# Nanobody substitutions against a clostridial NUDIX protein

The target is a NUDIX domain-containing protein from Clostridia.

Target sequence: MVQVAFYDRAEDSVYKFAVIGAKKDGRWLLCRHGKRNTWECPGGHREAGERIEDTAKRELFEETGAETYVLHPVCAYSCMRNGGEASFGMLYFAQIESLGILPDYEIAEVKCFDELPKEREFWTYPDIQPYLIEKLDSFIEKGLAKE

Starting nanobody, numbered sequentially along the chain: QVQLQESGGGLVQAGGSLRLSCAASGSISGGNARGWYRQAPGKEREFVAGISSSGRTNYADSVKGRFTISRDNAKNTVYLQMNSLKPEDTAVYYCAVQIFDSSGGRGRPGPIERYWGQGTQVTVSS

Folding the sequences together gives this model.
């Protein structure tokens, strides 16, 4: 079981990964790993020498081919498996202006969705990312990122 | 220097088809990706279709299911098959060559070099 908790922010050094809720033309942009039948938000682990924002920009490009966008920090979150240490991620919202050629990494397909299914079999991370979407919906509803 | 030559544009009725070609010449080092972009009057240039050095493809939502990108590496040529054309597809179509840098950690977002062709006009009449 994975428990998710949310925070306004944390020190940059604490974040192990970034996840980006991306929208283009009012639709959610999700990606599918080449060996899977499930969908996930773009994202991934921090690499050496990166600030977490650098991770978000790199993963957004690598996993969607996004070329221009406005990136908004939303919140920090933690994931904890039973008996394990919490790991921390930074959640971003991206308003995608333009996409380009999808680079040669692990993503087989990028797709736009008007609404996101709630069924567990849709999601690569069903115990995590639906809750991230709820945070993103709230962030967008408040009008903080729709400029 | 990389030189790109598009061909295959023209005037076509809605519902029709066109096939664009883009031959590349000159020195291209390393793996490269190819793509098609378009620019309608009064609008910004927008992405249409891309194909990576390994052959993976991606498309703008507005053309998925109607357009197909392919490449012939022996001829150093990329193609765009455009079916079920709509008046909204009217634009100048540009092919692109993009080179990505993977040195040091993971590479930087986006290509380090991009080269454009001169463009070919596609006009779709109703």
């Amino acid at each position: 079981m994975v428990q998710v908790a949310f925070y306004d922010r944390a020190e940059d050094s604490v974040y192990k990964f970034a996840v980006i809720g991306a929208k283009k033309d009012g639709r959610w942009l999700l990606c599918r790993h080449g060996k899977r039948n499930t969908w996930e938000c773009p994202g991934g682990h921090r690499e050496a020498g990166e600030r977490i924002e650098d991770t978000a920009k790199r993963e957004l490009f690598e996993e969607t081919g996004a070329e221009t966008y406005v990136l908004h920090p939303v919140c920090a979150y933690s994931c904890m498996r039973n008996g394990g240490e919490a790991s921390f991620g930074m959640l971003y919202f991206a308003q995608i202006e333009s996409l380009g050629i999808l680079p040669d990494y692990e993503i087989a397909e990028v797709k736009c969705f008007d609404e996101l299914p709630k069924e567990r079999e849709f999601w690569t991370y069903p115990d995590i990312q639906p809750y991230l979407i709820e945070k993103l919906d709230s962030f967008i509803e408040k009008g903080l990122a729709k400029e | 220097q990389v030189q790109l030559q598009e061909s295959g544009g023209g005037l076509v009725q809605a519902g029709g088809s066109l096939r664009l070609s883009c031959a590349a010449s000159g020195s291209i080092s390393g793996g490269n990706a190819r793509g098609w972009y378009r620019q309608a009057p009064g609008k910004e240039r927008e992405f249409v279709a891309g194909i990576s050095s390994s052959g993976r493809t991606n498309y703008a939502d507005s053309v998925k299911g109607r357009f197909t990108i392919s490449r012939d590496n022996a001829k150093n040529t990329v193609y765009l098959q455009m079916n079920s054309l709509k008046p909204e597809d009217t634009a100048v179509y540009y092919c692109a060559v993009q080179i990505f840098d993977s040195s040091g950690g993971r590479g930087r977002p986006g290509p380090i070099e991009r080269y454009w062709g001169q463009g070919t006009q596609v006009t779709v009449s109703s």

All structures and binding outcomes here are computed predictions, not measurements.

## Trial 1: G107S, R108F, P109F

Q: In the binder's CDR3, Gly107 grazes target Arg58, Arg108 has no stable partner, and Pro109 rests against target Lys57 and Phe61. How does affinity compare after G107S, R108F and P109F?

A: Predicted affinity is much lower, and no reliable pose emerges. Replacing a flexible glycine and a rigid proline may reshape the loop, though no substitution is tested alone.

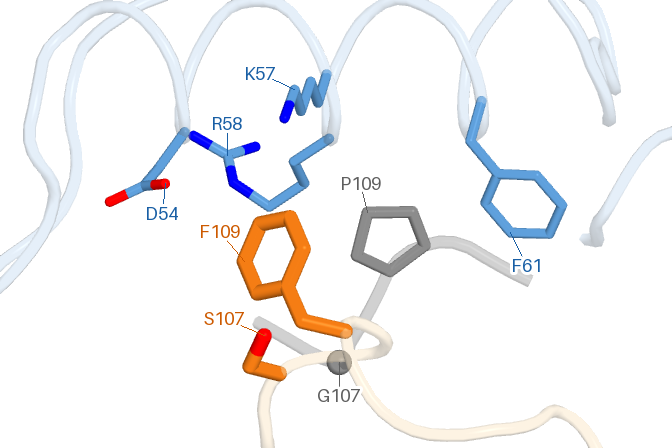
P109F and G107S overlaid on the earlier pose, with old side chains gray, new ones orange, and target Asp54, Lys57, Arg58 and Phe61 blue. Only one of the repeated predictions is pictured each time, with dashes for its possible hydrogen bonds; the text follows the consensus of the predictions, so the two can differ.

## Trial 2: S54Y, N58I, R106Y

Q: In CDR2, Ser54 hydrogen-bonds to target Asp104, and Asn58 to the backbone of target Gly100 and Leu102. CDR3's Arg106 makes no lasting contact. Does a variant with S54Y, N58I and R106Y at least match the baseline?

A: No, it is predicted to fall far short and cannot be placed confidently. Isoleucine cannot make asparagine's side-chain hydrogen bonds, a plausible cause, although either tyrosine could contribute.

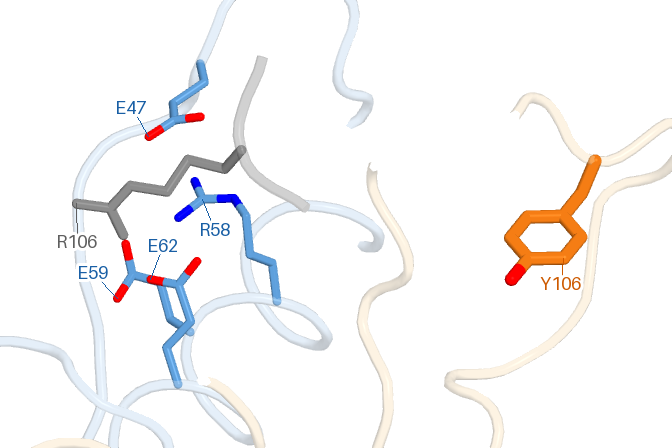
R106Y overlaid on the earlier pose, with target Glu47, Arg58, Glu59 and Glu62.

## Trial 3: F100R

Q: CDR3's Phe100 lies against Phe61 on a target helix. What is the binding verdict on F100R?

A: Unfavorable: predicted binding is much weaker, with no dependable pose. A long, charged side chain is probably hard to accommodate beside this aromatic surface.

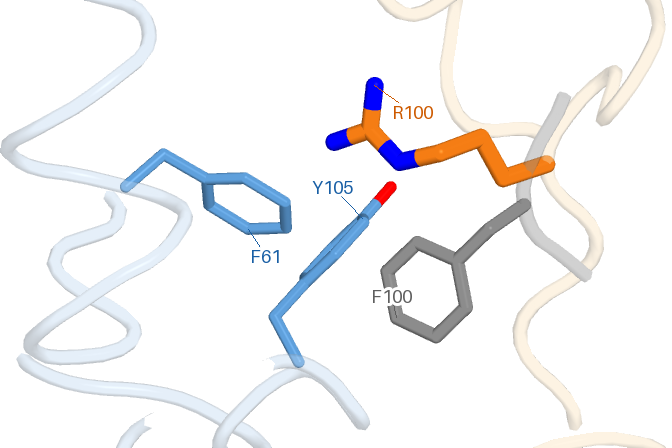
F100R with target Phe61 and Tyr105.

## Trial 4: Q98N, S102M, E113S

Q: In CDR3, Gln98 packs against target Ile101, while Ser102 and Glu113 lack steady partners. Are Q98N, S102M and E113S together an upgrade or a downgrade?

A: A large predicted downgrade, leaving the pose uncertain. The shorter asparagine may not reach target Ile101, but the other substitutions could also disturb the loop.

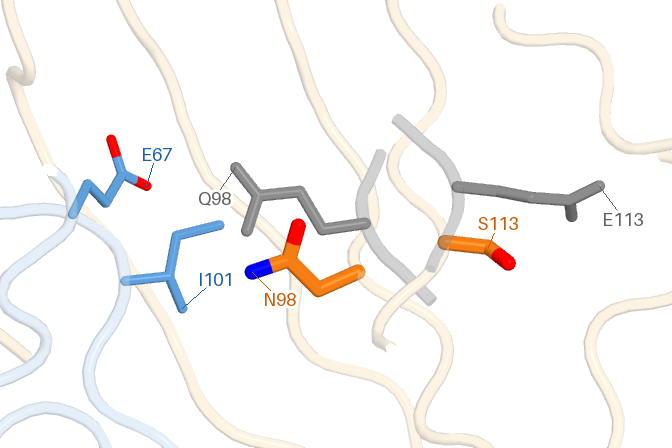
Q98N and E113S with target Glu67 and Ile101.

## Trial 5: R106P

Q: CDR3's Arg106 has no consistent hold on the target. Is R106P neutral for binding?

A: No, it is predicted to be highly detrimental, and no convincing complex forms. Lost contacts do not explain this. Proline restricts the backbone and may deny CDR3 the shape it needs.

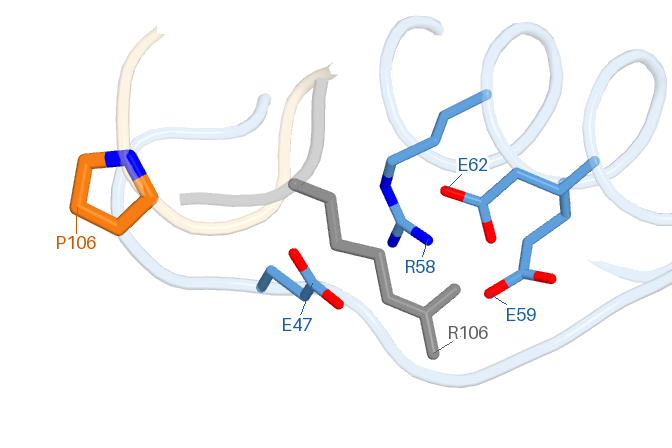
R106P overlaid on the earlier pose, with target Glu47, Arg58, Glu59 and Glu62.

## Trial 6: S52N, Q98P, G107H

Q: CDR2's Ser52 hydrogen-bonds to target Asp104. In CDR3, Gln98 meets target Ile101 and Gly107 brushes target Arg58. How does affinity change with S52N, Q98P and G107H?

A: It is expected to drop sharply, and the binder finds no clear placement. Adding proline and removing glycine may distort CDR3, while asparagine may crowd target Asp104. These effects cannot be separated.

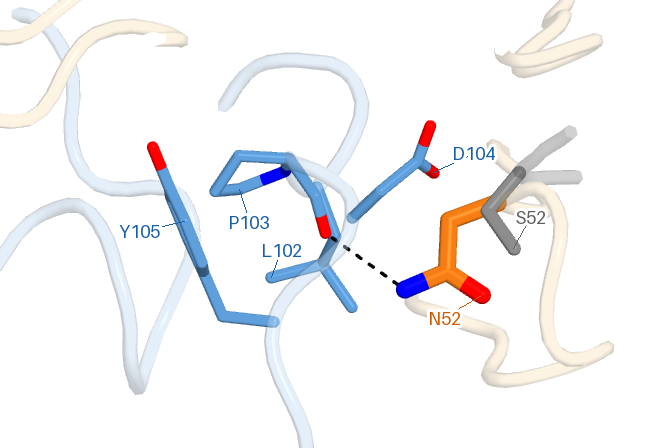
S52N with target Leu102, Pro103, Asp104 and Tyr105.

## Trial 7: A33W

Q: CDR1's Ala33 sits against Ile101 in a target loop. Is the A33W variant at least as good as the baseline?

A: No, its predicted binding is far weaker, with no trustworthy pose. Tryptophan probably overfills a space that accommodates alanine's methyl group. The starting design remains the baseline.

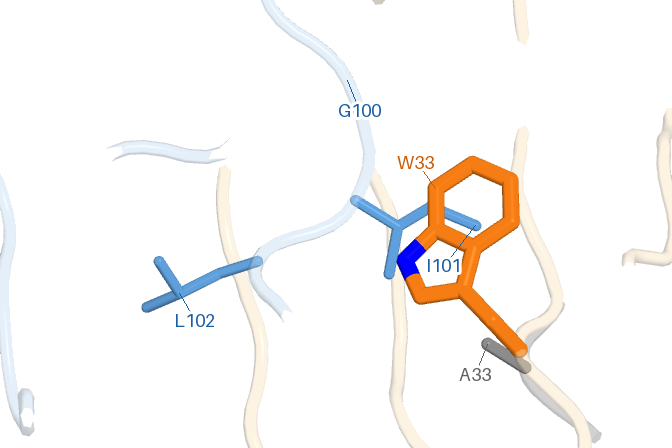
A33W overlaid on the earlier pose, with target Gly100, Ile101 and Leu102.

## Trial 8: G31I

Q: CDR1's Gly31 makes no persistent target contact. What is the verdict on G31I?

A: Favorable: predicted binding is stronger, and G31I joins the baseline. Ile31 has no steady partner either. Elsewhere, binder Tyr37 gains packing against target Glu67 and Ile101, and binder Arg56 against target Ile107, while binder Ala33 loses its packing with target Ile101. The benefit seems indirect, perhaps through a less flexible CDR1.

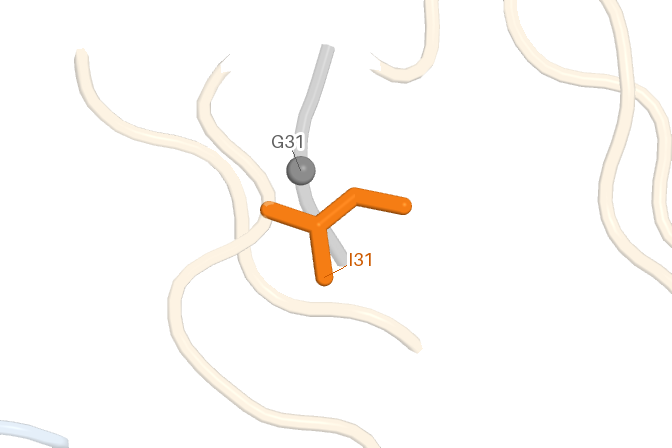
G31I, with no target residue near enough to draw.

## Trial 9: R56I, Q98S, R108N

Q: CDR2's Arg56 forms a salt bridge with target Asp104, hydrogen-bonds to the backbone of target Ile107, and lies against that residue and neighboring Ala108. In CDR3, Gln98 meets target Ile101 and Arg108 has no regular partner. Is combining R56I, Q98S and R108N an upgrade or a downgrade?

A: A steep predicted downgrade. Ile56 keeps only the packing with target Ala108, Ser98 scarcely reaches target Ile101, and Asn108 stays unengaged. Shortening Gln98 is a plausible cause, consistent with trials 4 and 6, but it is never changed alone.

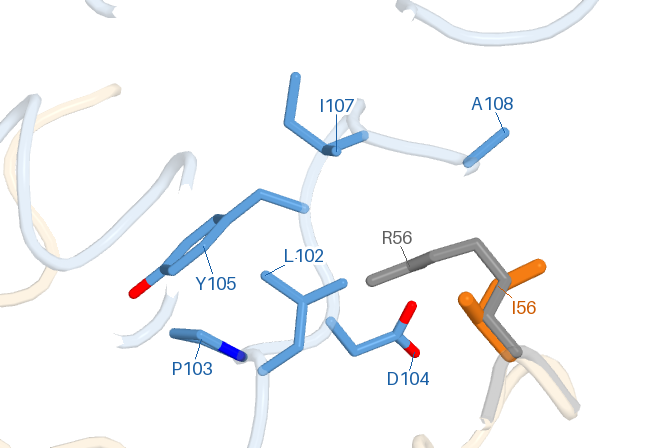
R56I with target residues including Asp104, Ile107 and Ala108.

## Trial 10: G35M

Q: CDR1's Gly35 only skims target Ile101. Is G35M a neutral change?

A: No, it is predicted to be detrimental. Met35 packs against target Ile101, and the pose shifts. Binder Ser53 gains hydrogen bonds to target Asp104, and binder Ile112 meets target Glu62. However, binder Tyr37, Phe47 and Ser52 lose packing with target Ile101, Leu99 and Asp104, respectively. The added bulk apparently displaces more useful contacts.

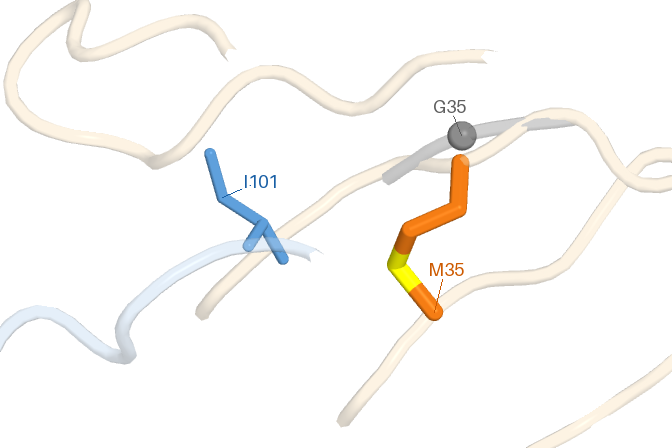
G35M with target Ile101, the old binder overlaid on the new pose.

## Trial 11: R56V

Q: Binder Arg56 still pairs with target Asp104 and contacts the target strand at Ile107 and Ala108. How does a variant differing only by R56V compare in affinity?

A: Its predicted affinity is higher, so R56V is carried forward. Val56 retains just the packing with target Ala108. A compact hydrophobic group may suit this strand without the cost of ordering and desolvating arginine. Losing the salt bridge is therefore unlikely to explain trial 9 by itself.

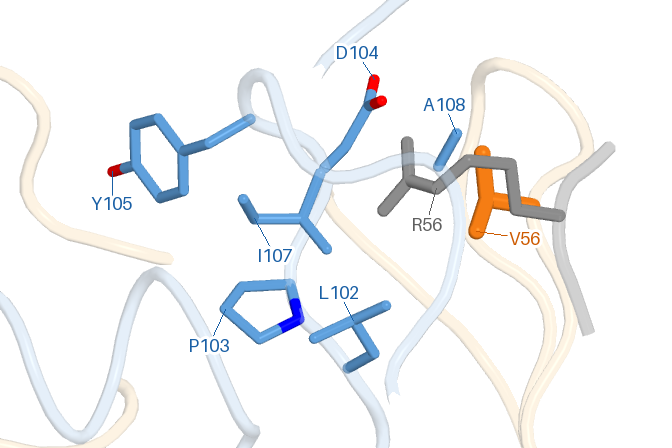
R56V with target residues including Asp104, Ile107 and Ala108.

## Trial 12: N32H, S102T, G110L

Q: CDR1's Asn32 rests against target Pro103 and Asp104, hydrogen-bonding to the latter's backbone. In CDR3, Ser102 lacks a stable contact and Gly110 grazes target Phe61. With N32H, S102T and G110L, does the binder measure up to the baseline?

A: No, it is predicted to fall far below it, with no settled pose. Histidine may spoil asparagine's close fit, or leucine may strain CDR3, but neither can be singled out.

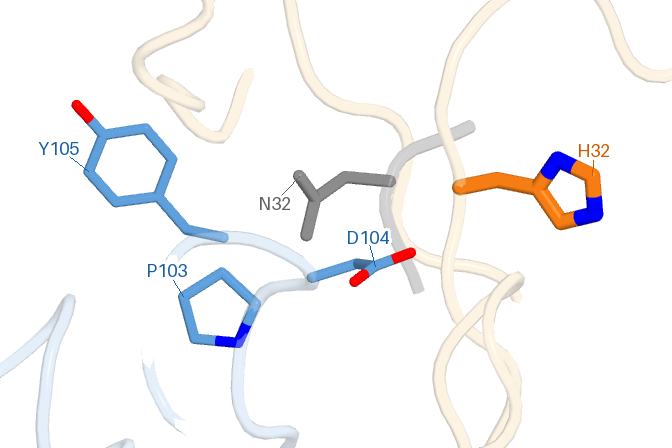
N32H with target Pro103, Asp104 and Tyr105.

## Trial 13: R34M, S53T, F100S

Q: CDR1's Arg34 brushes target Ile101, CDR2's Ser53 brushes target Asp104, and CDR3's Phe100 packs against target Phe61 and Tyr105. What is the verdict on R34M, S53T and F100S?

A: Favorable: modelled binding is stronger, and all three enter the baseline. Met34 and Thr53 remain marginal contacts, and Ser100 has no steady partner. The pose shifts, with binder Arg108 gaining a salt bridge to target Glu47 and binder Ile112 settling against target Phe61. Binder Ser52 loses its hydrogen bond to target Asp104, and binder Pro109 and Pro111 lose packing with target Lys57 and Phe61, respectively. The small serine may let CDR3 repack, though the credit belongs to the set.

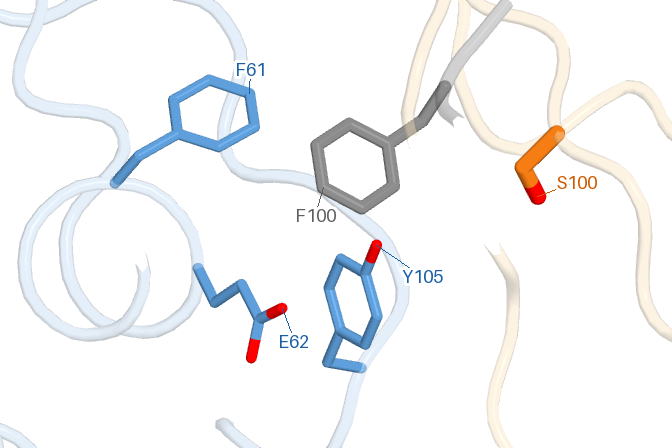
F100S with target Phe61, Glu62 and Tyr105.

## Trial 14: R108K, P109V, G110E

Q: In CDR3, Arg108 now pairs with target Glu47, while Pro109 packs against target Tyr105 and Gly110 makes a backbone hydrogen bond to it. Do R108K, P109V and G110E make an upgrade or a downgrade?

A: A predicted downgrade. Lys108 hardly reaches target Glu47, Val109 meets target Glu50, and Glu110 has no lasting contact, although binder Ile112 gains packing with target Tyr105. The lost polar interactions probably outweigh the new packing.

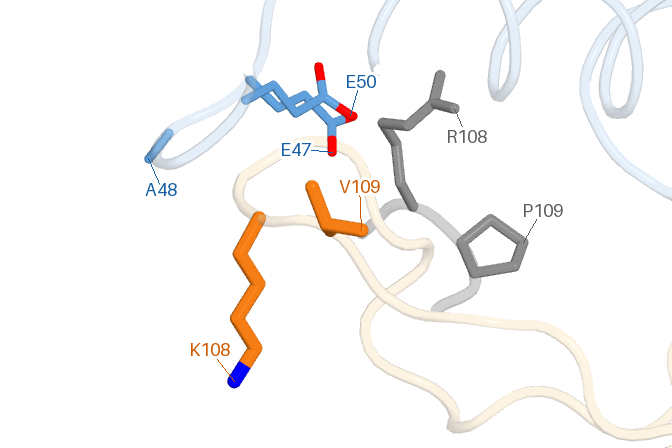
R108K and P109V with target Glu47, Ala48 and Glu50, the old binder overlaid on the new pose.

## Trial 15: R108Y, I112L, R114N

Q: CDR3's Arg108 and Arg114 form salt bridges with target Glu47 and Glu67, respectively, and its Ile112 rests on target Phe61. Are R108Y, I112L and R114N neutral together?

A: No, they are predicted to be very detrimental, and no credible pose remains. Removing both positive charges is a likely cause, though leucine's different branching may also matter.

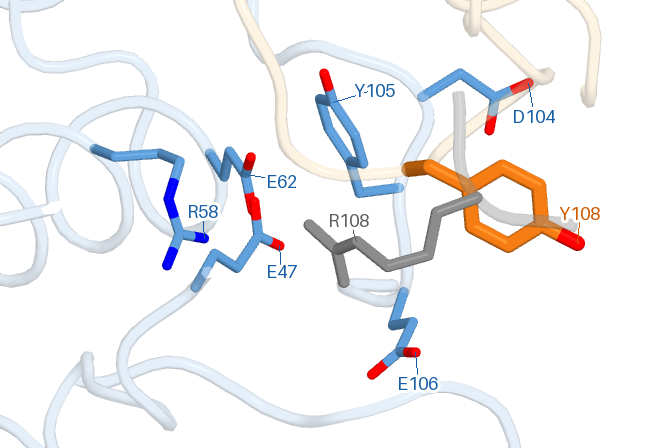
R108Y overlaid on the earlier pose, with target residues including Glu47, Glu62 and Tyr105.

## The resulting design

The best design carries G31I, R34M, S53T, R56V and F100S. Its modelled interface is confident, and it is predicted to bind far better than the starting nanobody.

Final sequence: QVQLQESGGGLVQAGGSLRLSCAASGSISGINAMGWYRQAPGKEREFVAGISTSGVTNYADSVKGRFTISRDNAKNTVYLQMNSLKPEDTAVYYCAVQISDSSGGRGRPGPIERYWGQGTQVTVSS

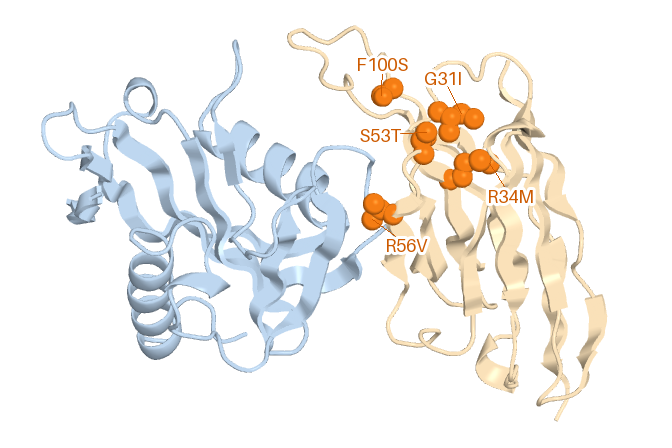
The whole final complex, with the target pale blue, the binder pale orange, and side chains that differ from the start as orange spheres.

## What this target wants from a binder

The predictions favor a mixed hydrophobic and polar grip on the target stretch from Leu99 to Asp104. Binder Gln98 and the framework aromatics Tyr37 and Phe47 surround target Ile101. Short polar residues, binder Asn32, Ser54 and Asn58, hydrogen-bond to target Asp104 and the loop's backbone. Beside target Ala108, compact Val56 is preferred to arginine.

In CDR3, the favored arrangement places Arg108 and Arg114 opposite target Glu47 and Glu67, hydrophobic Ile112 on target Phe61, and Pro109 and Gly110 beside target Tyr105. Binder Ile31 is also favored despite having no steady contact.

The predictions disfavor bulk at binder positions 33 and 35, arginine at 100 and proline at 106. They also argue against replacing binder Asn32, Asn58, Gln98 or the salt-bridging CDR3 arginines, though that evidence comes only from combined substitutions.